# Binding a SUKH-3 domain: worked variants of a 91-residue minibinder

The target is a SUKH-3 domain containing protein from Streptomyces.

Target sequence: MTVTTRPRGEVERWLVRNGWEPGRDVSERVAEFIECAEDWAKREGFPAPVFDAARDFLRSYGLLELKAEKHPGRSLEINPAGGHESDYESIAELTEELGVRLFRVGFDMPEWGRILMDEAGRFYYLHWSGSYVLGNDVYEALGNWLVNNLEELD

Starting binder sequence, the first parent sequence: MLKDLSNEELLELLKEATEELKELLEKAEDTDDPEEFEEYEKAFNEYFDLAFEVQKEMQKRNAELSEEYYEYMKEARRLYIDFQLAAFRNQ

A model of the two together, with the target as the first chain:
Amino acid sequence: MTVTTRPRGEVERWLVRNGWEPGRDVSERVAEFIECAEDWAKREGFPAPVFDAARDFLRSYGLLELKAEKHPGRSLEINPAGGHESDYESIAELTEELGVRLFRVGFDMPEWGRILMDEAGRFYYLHWSGSYVLGNDVYEALGNWLVNNLEELD
Amino acid sequence: MLKDLSNEELLELLKEATEELKELLEKAEDTDDPEEFEEYEKAFNEYFDLAFEVQKEMQKRNAELSEEYYEYMKEARRLYIDFQLAAFRNQ
Repeated sequence: MTVTTRPRGEVERWLVRNGWEPGRDVSERVAEFIECAEDWAKREGFPAPVFDAARDFLRSYGLLELKAEKHPGRSLEINPAGGHESDYESIAELTEELGVRLFRVGFDMPEWGRILMDEAGRFYYLHWSGSYVLGNDVYEALGNWLVNNLEELD
Repeated sequence: MLKDLSNEELLELLKEATEELKELLEKAEDTDDPEEFEEYEKAFNEYFDLAFEVQKEMQKRNAELSEEYYEYMKEARRLYIDFQLAAFRNQ
């Protein structure tokens, strides 16, 4: 099956339909969720402090539910809180394998895949079936998520 | 064993677990007693693990999932976020 990255304008219109707008700033609202996520990662023994790229992403996109329009029940939740206790070790393992810092910025439904971000603004998808590159920036990552365009990390 | 349950039985189990999560969250938010909070947290995690296992079983079946199933699954996951916030605020 051949899958292509969605045009940036298409992704942006989809974001707007789901509550995003240029200049959106939820940094005050998302701050407690970030602190919560950092605290839980520490409690589980796998500290993962937020970094600038993730904080900037969450400032604009945090706390949105991004619904896949052609797939009932399929959605992406942008929220750093709510990581399952088993996720923290898995993320730490991937961090070591890739040699980059990772921060979980959300999850999708119904798959419960974890949306991870590195300091360079790259996005990854961590799932029980494997680990995947999602995209090299927000629009590429969201476009690829929409059409299930995932490149497995081996 | 979840694999022996029908899709309808799994949905009912998810609904029951989700209602327990809701009640436990309310109790956790209302208590000032650290030992009571710890008890609620333990019970909450047990019911969430059940909901999580139901979700995994339903995914394995590749079954056509109802809108009701998706709404309860989303509810359970959002209650989990809310519980983590409650624990963070209380610690």

Every structure here is a computer model, and every verdict on binding is computed from such models, not measured.

## 1. R78K with A87K

Choose one label for R78K plus A87K: beneficial, detrimental, or neutral.

Prediction: Neutral. Modelled binding stays about level, and the parent sequence is kept.

Both residues sit on the binder's helix 3. Arg78 forms salt bridges with target Glu65 and Glu77; Lys78 keeps only the one to Glu65. Ala87 makes slight contact with target Trp40 and Arg43, whereas Lys87 lies against Arg43, a like charge. Elsewhere, the binder's Phe48 and Asp49 lose their contacts with target His84. The positive charge retained at 78 may help explain the steady result.

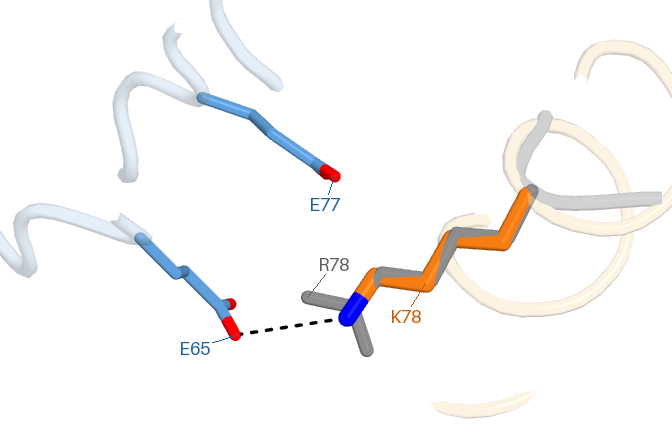
R78K in close-up, with the old side chain gray, the new one orange, and the target's Glu65 and Glu77 blue. Dashes in these pictures mark polar contacts in a single prediction; only those that persist from model to model count as bonds in the text.

## 2. M73R with K74P

Would the M73R plus K74P variant hurt the binder's grip on the target?

Prediction: Yes, it would weaken binding by a large margin. The parent sequence stays.

On helix 3, binder Met73 packs against target Met109 and Pro110. Arg73 keeps both contacts and adds Gly73 of the target, including a hydrogen bond to its backbone. Next door, Lys74 has a salt bridge to target Glu65 and rests on Met109; Pro74 holds no lasting contact. A plausible reason is that proline has no charge to offer Glu65 and fits poorly inside a helix, though the pair was tried together.

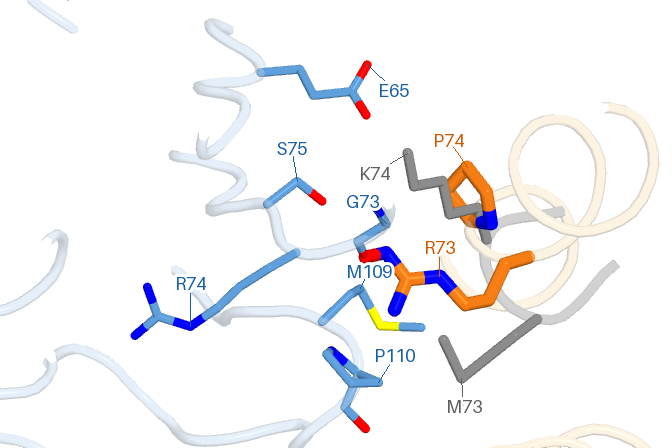
M73R and K74P beside the target's Glu65, Gly73, Met109 and Pro110.

## 3. K74T with R89Y

quick q: does K74T plus R89Y make the binder bind the target better?

Prediction: No, it binds worse. Neither swap is carried forward.

Both positions are on helix 3, and both begin with a salt bridge: binder Lys74 to target Glu65, binder Arg89 to target Glu32. Thr74 only grazes Met109 of the target. Tyr89 still reaches Glu32, but through a hydrogen bond, and the binder's Leu85 and Phe88 lose their packing on that same glutamate. The likely cost is charge: two positive side chains facing acids become neutral.

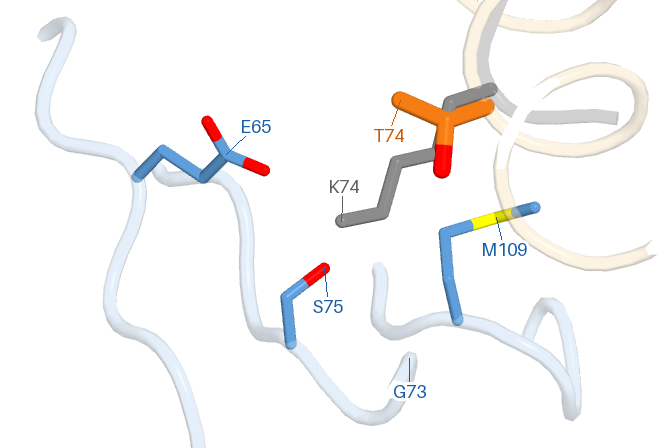
K74T beside the target's Glu65, Gly73, Ser75 and Met109.

## 4. L85V with R89Q

Choose one label for L85V plus R89Q: beneficial, detrimental, or neutral.

Prediction: Detrimental. Computed binding drops plainly, so the parent sequence stands.

Binder Leu85, on helix 3, packs against Glu32, Phe33 and Cys36 of the target. Val85 keeps only Phe33. One turn along, Arg89 trades its salt bridge with target Glu32 for a hydrogen bond from Gln89. The smaller valine probably fills less of the space, and glutamine lacks arginine's charge; the variant cannot say which matters more.

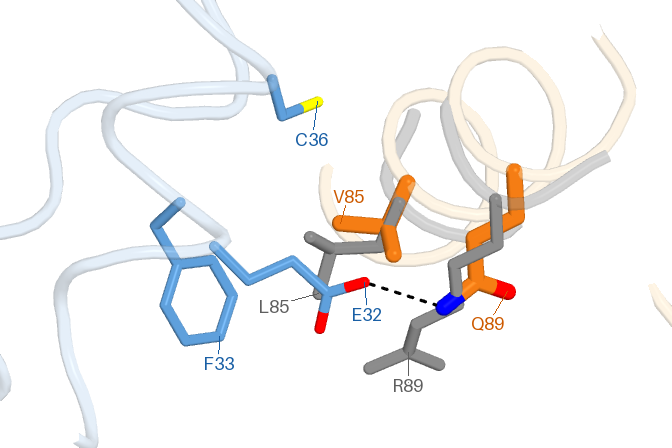
L85V and R89Q beside the target's Glu32, Phe33 and Cys36.

## 5. R77V with F88K

Would the R77V plus F88K variant hurt the binder's grip on the target?

Prediction: Yes, it would weaken binding. The parent sequence is unchanged.

On helix 3, binder Arg77 packs on Phe107, Met109 and Trp112 of the target, and Val77 touches the same three. Phe88 packs on target Glu32, Glu35, Cys36 and Asp39. Lys88 gains a salt bridge with Asp39 and keeps Glu35 and Cys36, but loses Glu32. Binder Gln84 also loses its backbone hydrogen bond to target Trp40. The loss of an aromatic surface at 88 may outweigh the new charge pair.

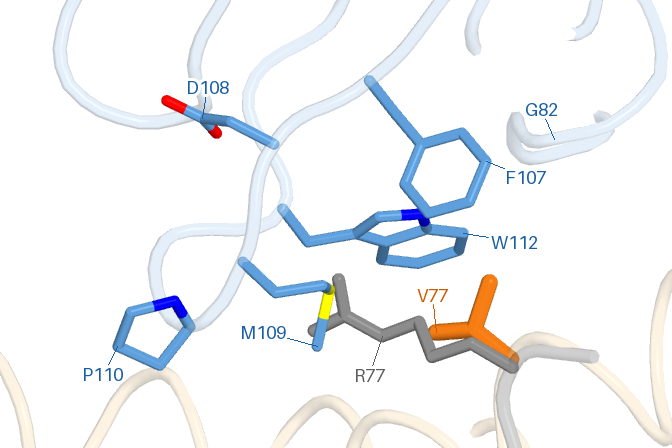
R77V beside the target's Gly82, Phe107, Met109 and Trp112.

## 6. Y70N with K74R

quick q: does Y70N plus K74R make the binder bind the target better?

Prediction: No, binding stays about the same. The parent sequence is retained.

Binder Tyr70, near the start of helix 3, packs on Pro72, Gly73 and Pro110 of the target; Asn70 loses Pro72 and merely brushes the other two. Arg74 gives up lysine's salt bridge with target Glu65, but forms a hydrogen bond to the backbone of Gly73 and still packs on Met109. Binder Met73 loses its packing on Met109 and Pro110, while Gln59 gains Trp128. These contacts do not explain why so much loss costs so little.

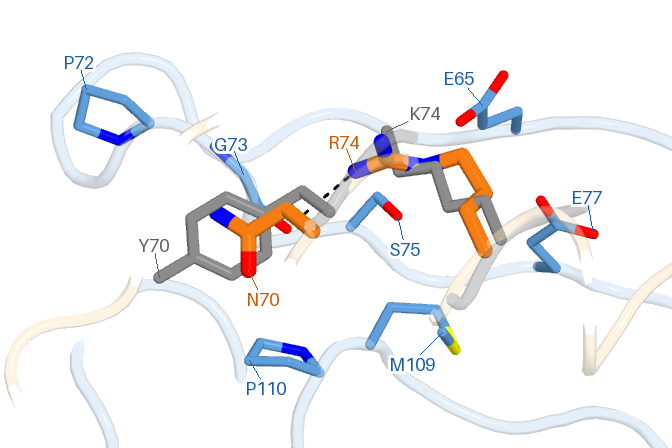
Y70N and K74R beside the target's Glu65, Pro72, Gly73, Met109 and Pro110.

## 7. F88L with R89V

Choose one label for F88L plus R89V: beneficial, detrimental, or neutral.

Prediction: Detrimental. Modelled binding is plainly weaker, and both swaps are dropped.

These neighbors lie near the end of the binder's helix 3. Leu88 keeps Phe88's packing on target Cys36 and Asp39 but loses Glu32 and Glu35. Val89 has no steady contact where Arg89 held a salt bridge with Glu32. Farther off, binder Arg78 loses its salt bridges to target Glu65 and Glu77. A smaller, non-aromatic side chain and a missing charge are both plausible causes.

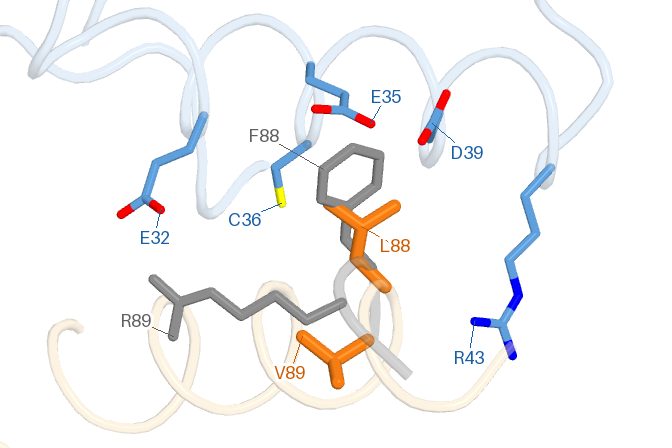
F88L and R89V beside the target's Glu32, Glu35, Cys36 and Asp39.

## 8. K74R with L85I

Would the K74R plus L85I variant hurt the binder's grip on the target?

Prediction: No, binding should hold steady. With no gain, the parent sequence remains.

Both swaps are on helix 3 and both are conservative. Arg74 keeps the salt bridge with target Glu65, though not the packing on Met109. Ile85 touches the same target residues as Leu85: Glu32, Phe33 and Cys36. Elsewhere, binder Asp49 loses its hydrogen bond to target His84, and Arg78 loses its two salt bridges. Matching charge at 74 and matching size and greasiness at 85 likely account for the level result.

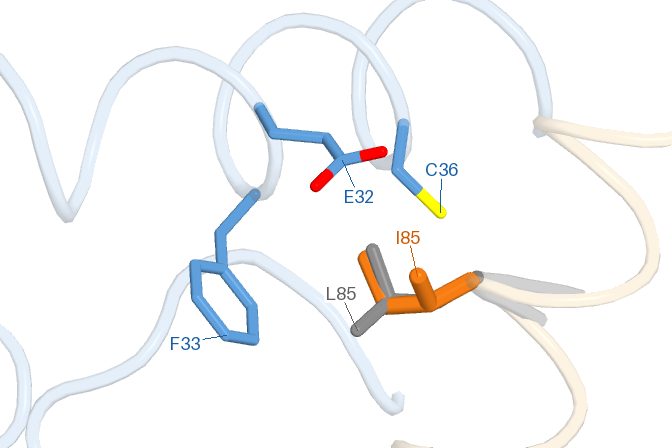
L85I beside the target's Glu32, Phe33 and Cys36.

## 9. L85W with F88L

quick q: does L85W plus F88L make the binder bind the target better?

Prediction: No, it binds far worse. The parent sequence stands.

On helix 3, Trp85 still packs on Glu32 and Cys36 of the target but loses Phe33. Leu88 keeps Cys36 and Asp39 and gains Trp40, yet gives up Glu32 and Glu35. Binder Tyr70, Met73 and Arg78 each lose a target contact too, while Tyr80 gains a hydrogen bond to the backbone of target Glu85. Tryptophan is probably too bulky for the space leucine occupies, though F88L may share the blame.

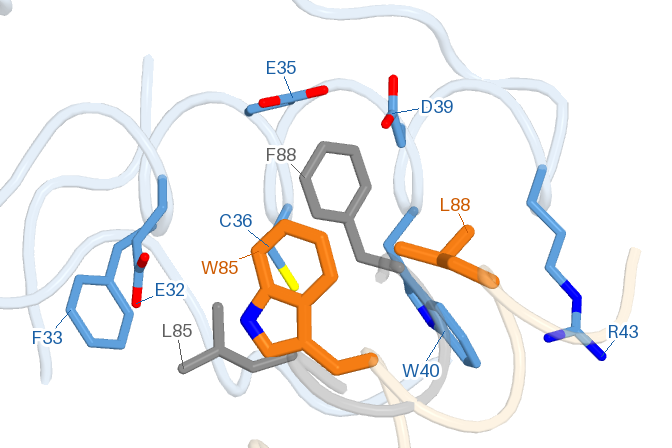
L85W and F88L beside the target's Glu32, Phe33, Cys36, Asp39 and Trp40.

## 10. D49A with Q84L

Choose one label for D49A plus Q84L: beneficial, detrimental, or neutral.

Prediction: Detrimental. Expected binding falls plainly, and the parent sequence is kept.

Binder Asp49, on helix 2, hydrogen-bonds to target His84 but sits near the like-charged Glu85; Ala49 has no steady contact. On helix 3, the side chain of Gln84 bonds to the backbones of target Gly82 and Gly83, and its own backbone bonds to Trp40. Leu84 only packs on Trp40. Neither new side chain can form hydrogen bonds, which is a reasonable, if shared, explanation.

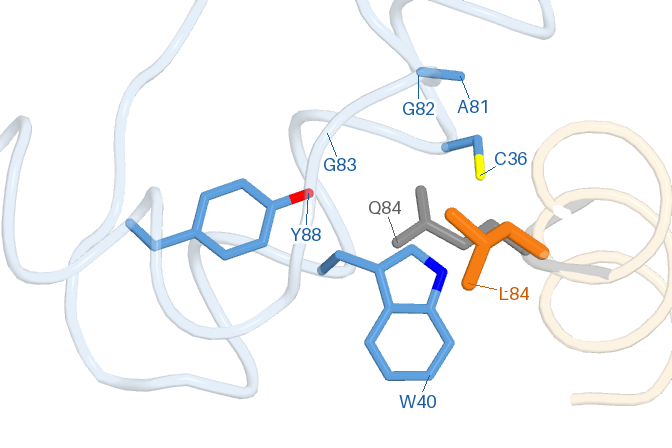
Q84L beside the target's Trp40, Gly82 and Gly83.

## 11. L85R with Q91S

Would the L85R plus Q91S variant hurt the binder's grip on the target?

Prediction: Yes, it would weaken binding. The parent sequence does not change.

On helix 3, Arg85 forms a salt bridge with target Glu32 and keeps Phe33, but loses the packing on Cys36 that Leu85 had. At the binder's tail, Ser91 brushes target Arg43 just as lightly as Gln91 did. A charged side chain is probably a poor stand-in for a greasy one here, even with an acid in reach.

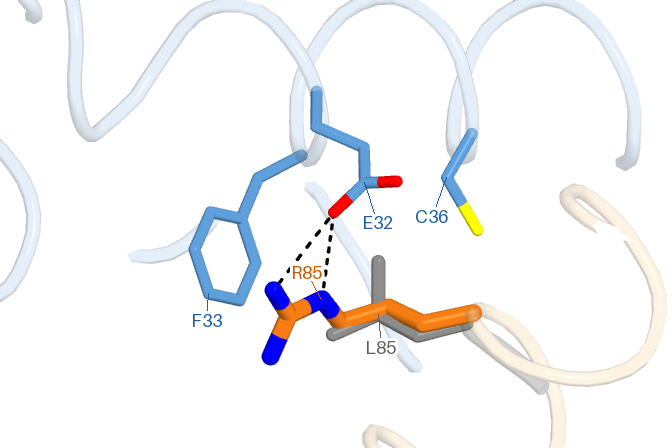
L85R beside the target's Glu32, Phe33 and Cys36.

## 12. F52A with R89I

quick q: does F52A plus R89I make the binder bind the target better?

Prediction: No, it binds worse. Both swaps are set aside.

Binder Phe52, on helix 2, packs on target Trp112, and the much smaller Ala52 still touches it. On helix 3, Ile89 rests on target Glu32 but cannot form Arg89's salt bridge. Binder Gln55 gains packing on target Pro110 and Glu111, while Met73 loses Pro110. Lost aromatic bulk at 52 and lost charge at 89 are both likely contributors.

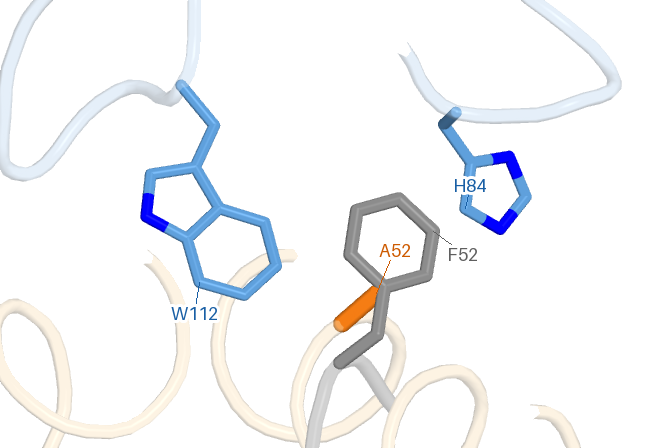
F52A beside the target's His84 and Trp112.

## 13. D49N with L85W

Choose one label for D49N plus L85W: beneficial, detrimental, or neutral.

Prediction: Detrimental, and strongly so. The parent sequence holds.

On helix 2, Asn49 keeps the hydrogen bond to target His84 and adds one to Glu85, where Asp49 had a like charge nearby. On helix 3, Trp85 packs on target Glu32 and Phe33 but loses Cys36. Binder Arg78 loses its salt bridges to Glu65 and Glu77, and Tyr70 loses Pro72. With the contacts at 49 improved, the bulk of tryptophan at 85 is the likelier problem.

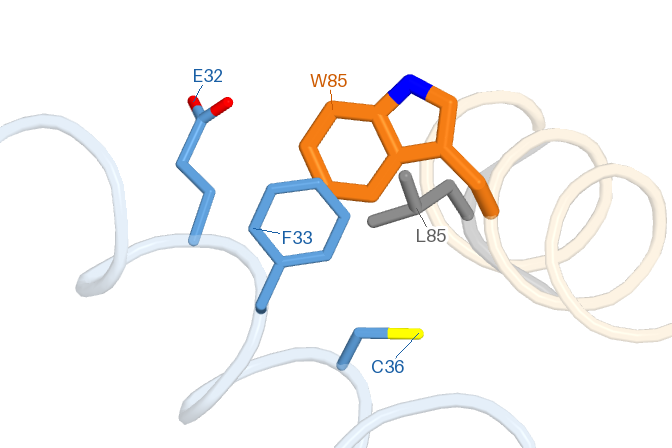
L85W beside the target's Glu32, Phe33 and Cys36.

## 14. F52I with R77K

Would the F52I plus R77K variant hurt the binder's grip on the target?

Prediction: No, binding should hold about steady. The parent sequence is still the one to build on.

Ile52, on helix 2, keeps Phe52's packing on target Trp112 and adds His84. Lys77, on helix 3, keeps Phe107 but loses Met109 and Trp112, gaining a hydrogen bond to the backbone of target Gly82. Binder Tyr70 and Met73 each lose a proline contact. Isoleucine is still large and greasy, which may offset what is lost at 77.

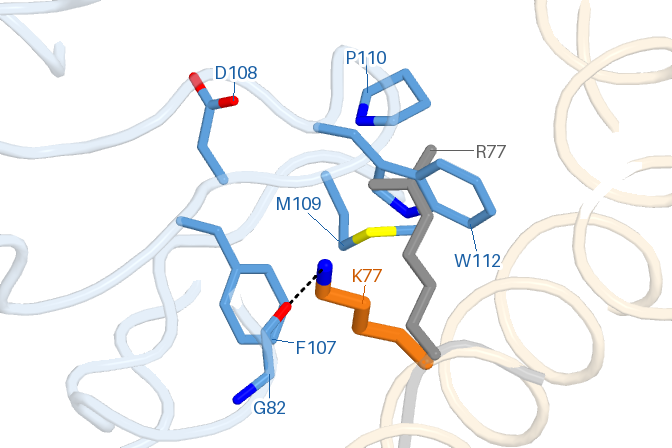
R77K beside the target's Gly82, Phe107, Met109 and Trp112.

## 15. Q55V with M73A

quick q: does Q55V plus M73A make the binder bind the target better?

Prediction: Yes, binding goes up plainly. Both swaps are carried forward, giving a new parent sequence.

On helix 2, Gln55 barely meets target Trp112, while Val55 packs against it. On helix 3, Ala73 gives up Met73's packing on Met109 and Pro110, but its backbone hydrogen-bonds to Trp112. Binder Gln59 now packs on target Trp128, and Arg77 gains a salt bridge with Asp87. A greasy valine suits the tryptophan better than a polar glutamine, a likely part of the gain.

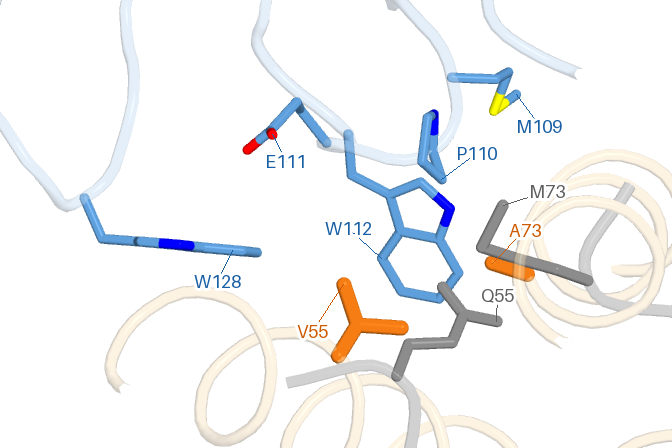
Q55V and M73A beside the target's Met109, Pro110, Trp112 and Trp128.

## 16. R77M with Y80N

Choose one label for R77M plus Y80N: beneficial, detrimental, or neutral.

Prediction: Beneficial. The computed improvement is plain, and both swaps join Val55 and Ala73 in the parent sequence.

On helix 3, Arg77 has its salt bridge with target Asp87, a hydrogen bond to the Gly82 backbone, and packing on Phe107, Met109 and Trp112. Met77 drops the polar contacts and Met109, but packs on Gly82, Gly83, Phe107 and Trp112. Tyr80 packs on target Gly82 and His84; Asn80 instead hydrogen-bonds to the backbone of Gly83. Binder Gln84 loses hydrogen bonds to Trp40 and Gly82. Methionine's uncharged, greasy chain probably suits the aromatic surface at 77.

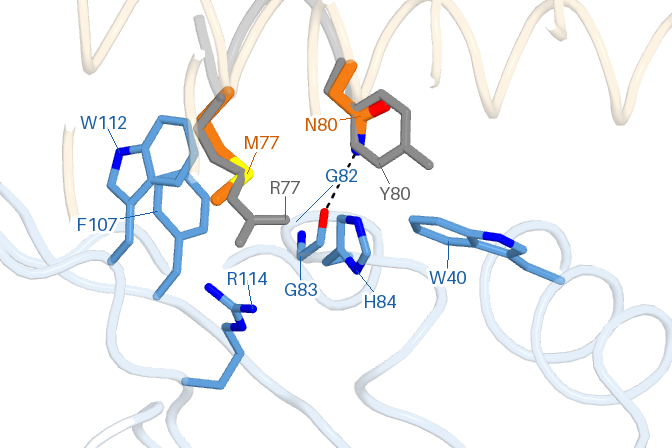
R77M and Y80N beside the target's Gly82, Gly83, His84, Phe107 and Trp112.

## 17. D49N with I81M

Would the D49N plus I81M variant hurt the binder's grip on the target?

Prediction: Yes, it would weaken binding. The parent sequence from the previous variant stays.

Asn49, on helix 2, keeps Asp49's hydrogen bond to target His84. On helix 3, Met81 keeps Ile81's packing on Asn79, Ala81, Gly82 and Phe107 of the target but loses Phe33. Binder Gln59 and Ala73 each gain a hydrogen bond, to Pro110 and Trp112. The lost packing on Phe33 may matter, since little else worsens.

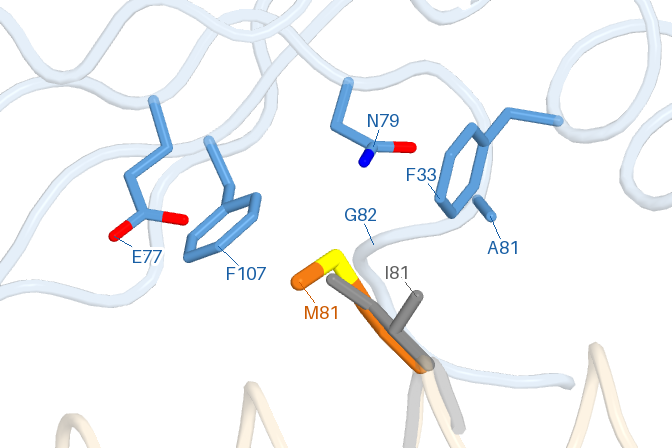
I81M beside the target's Phe33, Asn79, Ala81, Gly82 and Phe107.

## 18. F48L with A73K

quick q: does F48L plus A73K make the binder bind the target better?

Prediction: No, it binds far worse. Neither swap is kept.

On helix 2, Phe48 packs on target His84 and Trp112; Leu48 only skims His84. On helix 3, Lys73 makes more contact than Ala73, packing on Met109, Pro110 and Trp112 and hydrogen-bonding to the Pro110 backbone. Yet binder Gln59 loses its hydrogen bond to target His127, and Ala76 loses Trp112. The missing aromatic ring at 48 is a plausible cause, but the larger, charged Lys73 cannot be cleared.

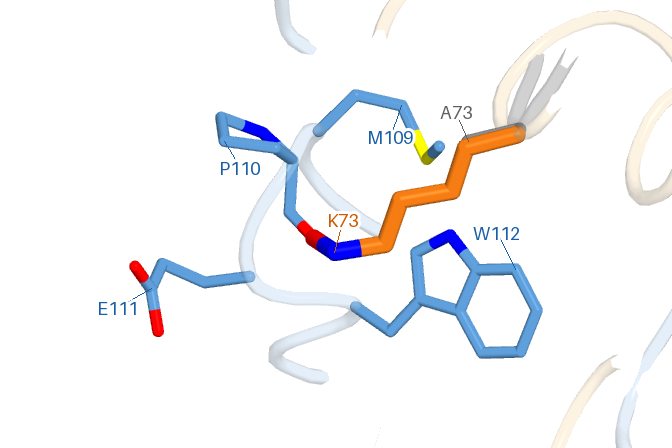
A73K beside the target's Met109, Pro110, Glu111 and Trp112.

## The overall best

The best design combines Q55V, M73A, R77M and Y80N, and its predicted binding is far better than the starting sequence's.

Final binder sequence: MLKDLSNEELLELLKEATEELKELLEKAEDTDDPEEFEEYEKAFNEYFDLAFEVVKEMQKRNAELSEEYYEYAKEAMRLNIDFQLAAFRNQ

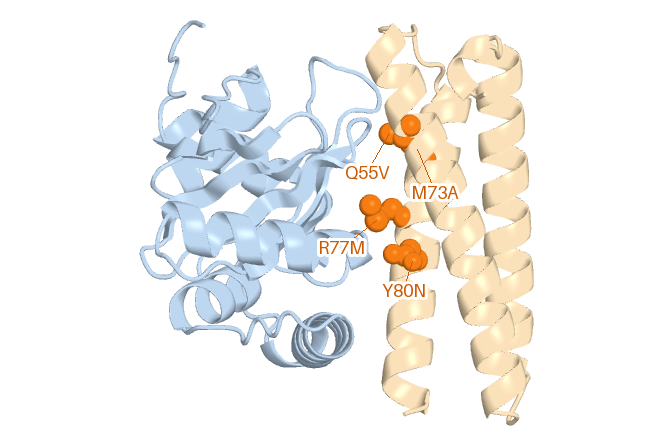
The whole final complex, with the target pale blue, the binder pale orange, and the side chains that differ from the start shown as orange spheres.

## What this target wants from a binder

The predictions favor a greasy face on the binder with charges at its edges. Toward target Trp112, they favor Val55 and Met77, with Phe48 and a large greasy residue at 52. Isoleucine is tolerated at 52; alanine appears only in a variant predicted to be weaker. Position 73 does well as small alanine, while arginine and lysine there appear only in variants predicted to be much weaker, always with another swap.

Against target Glu32, Phe33 and Cys36, position 85 favors leucine or isoleucine. Valine, arginine and especially tryptophan all accompany predicted losses. Phe88 is best left aromatic, since leucine and lysine both coincide with a predicted drop in binding. Ile81 also looks worth keeping, on thinner evidence.

The target's acids call for positive charge. Lysine or arginine works at 74, facing Glu65, and at 78, near Glu65 and Glu77. Arg89 pairs with Glu32, and every uncharged replacement tried there sits in a variant predicted to be weaker, though never alone.

Polar side chains help where they meet the glycine loop, as Asn80 does at Gly83. Gln84 looks safer than leucine, although the best design gets by with fewer of its hydrogen bonds. Asp49 can keep its link to His84; asparagine keeps it too, but has no winning variant behind it.

What to avoid, then, is excess bulk at 85, lost charge at 74 and 89, and lost aromatic surface at 88. Because the swaps came in pairs, these are leanings for the next design to test, not settled rules.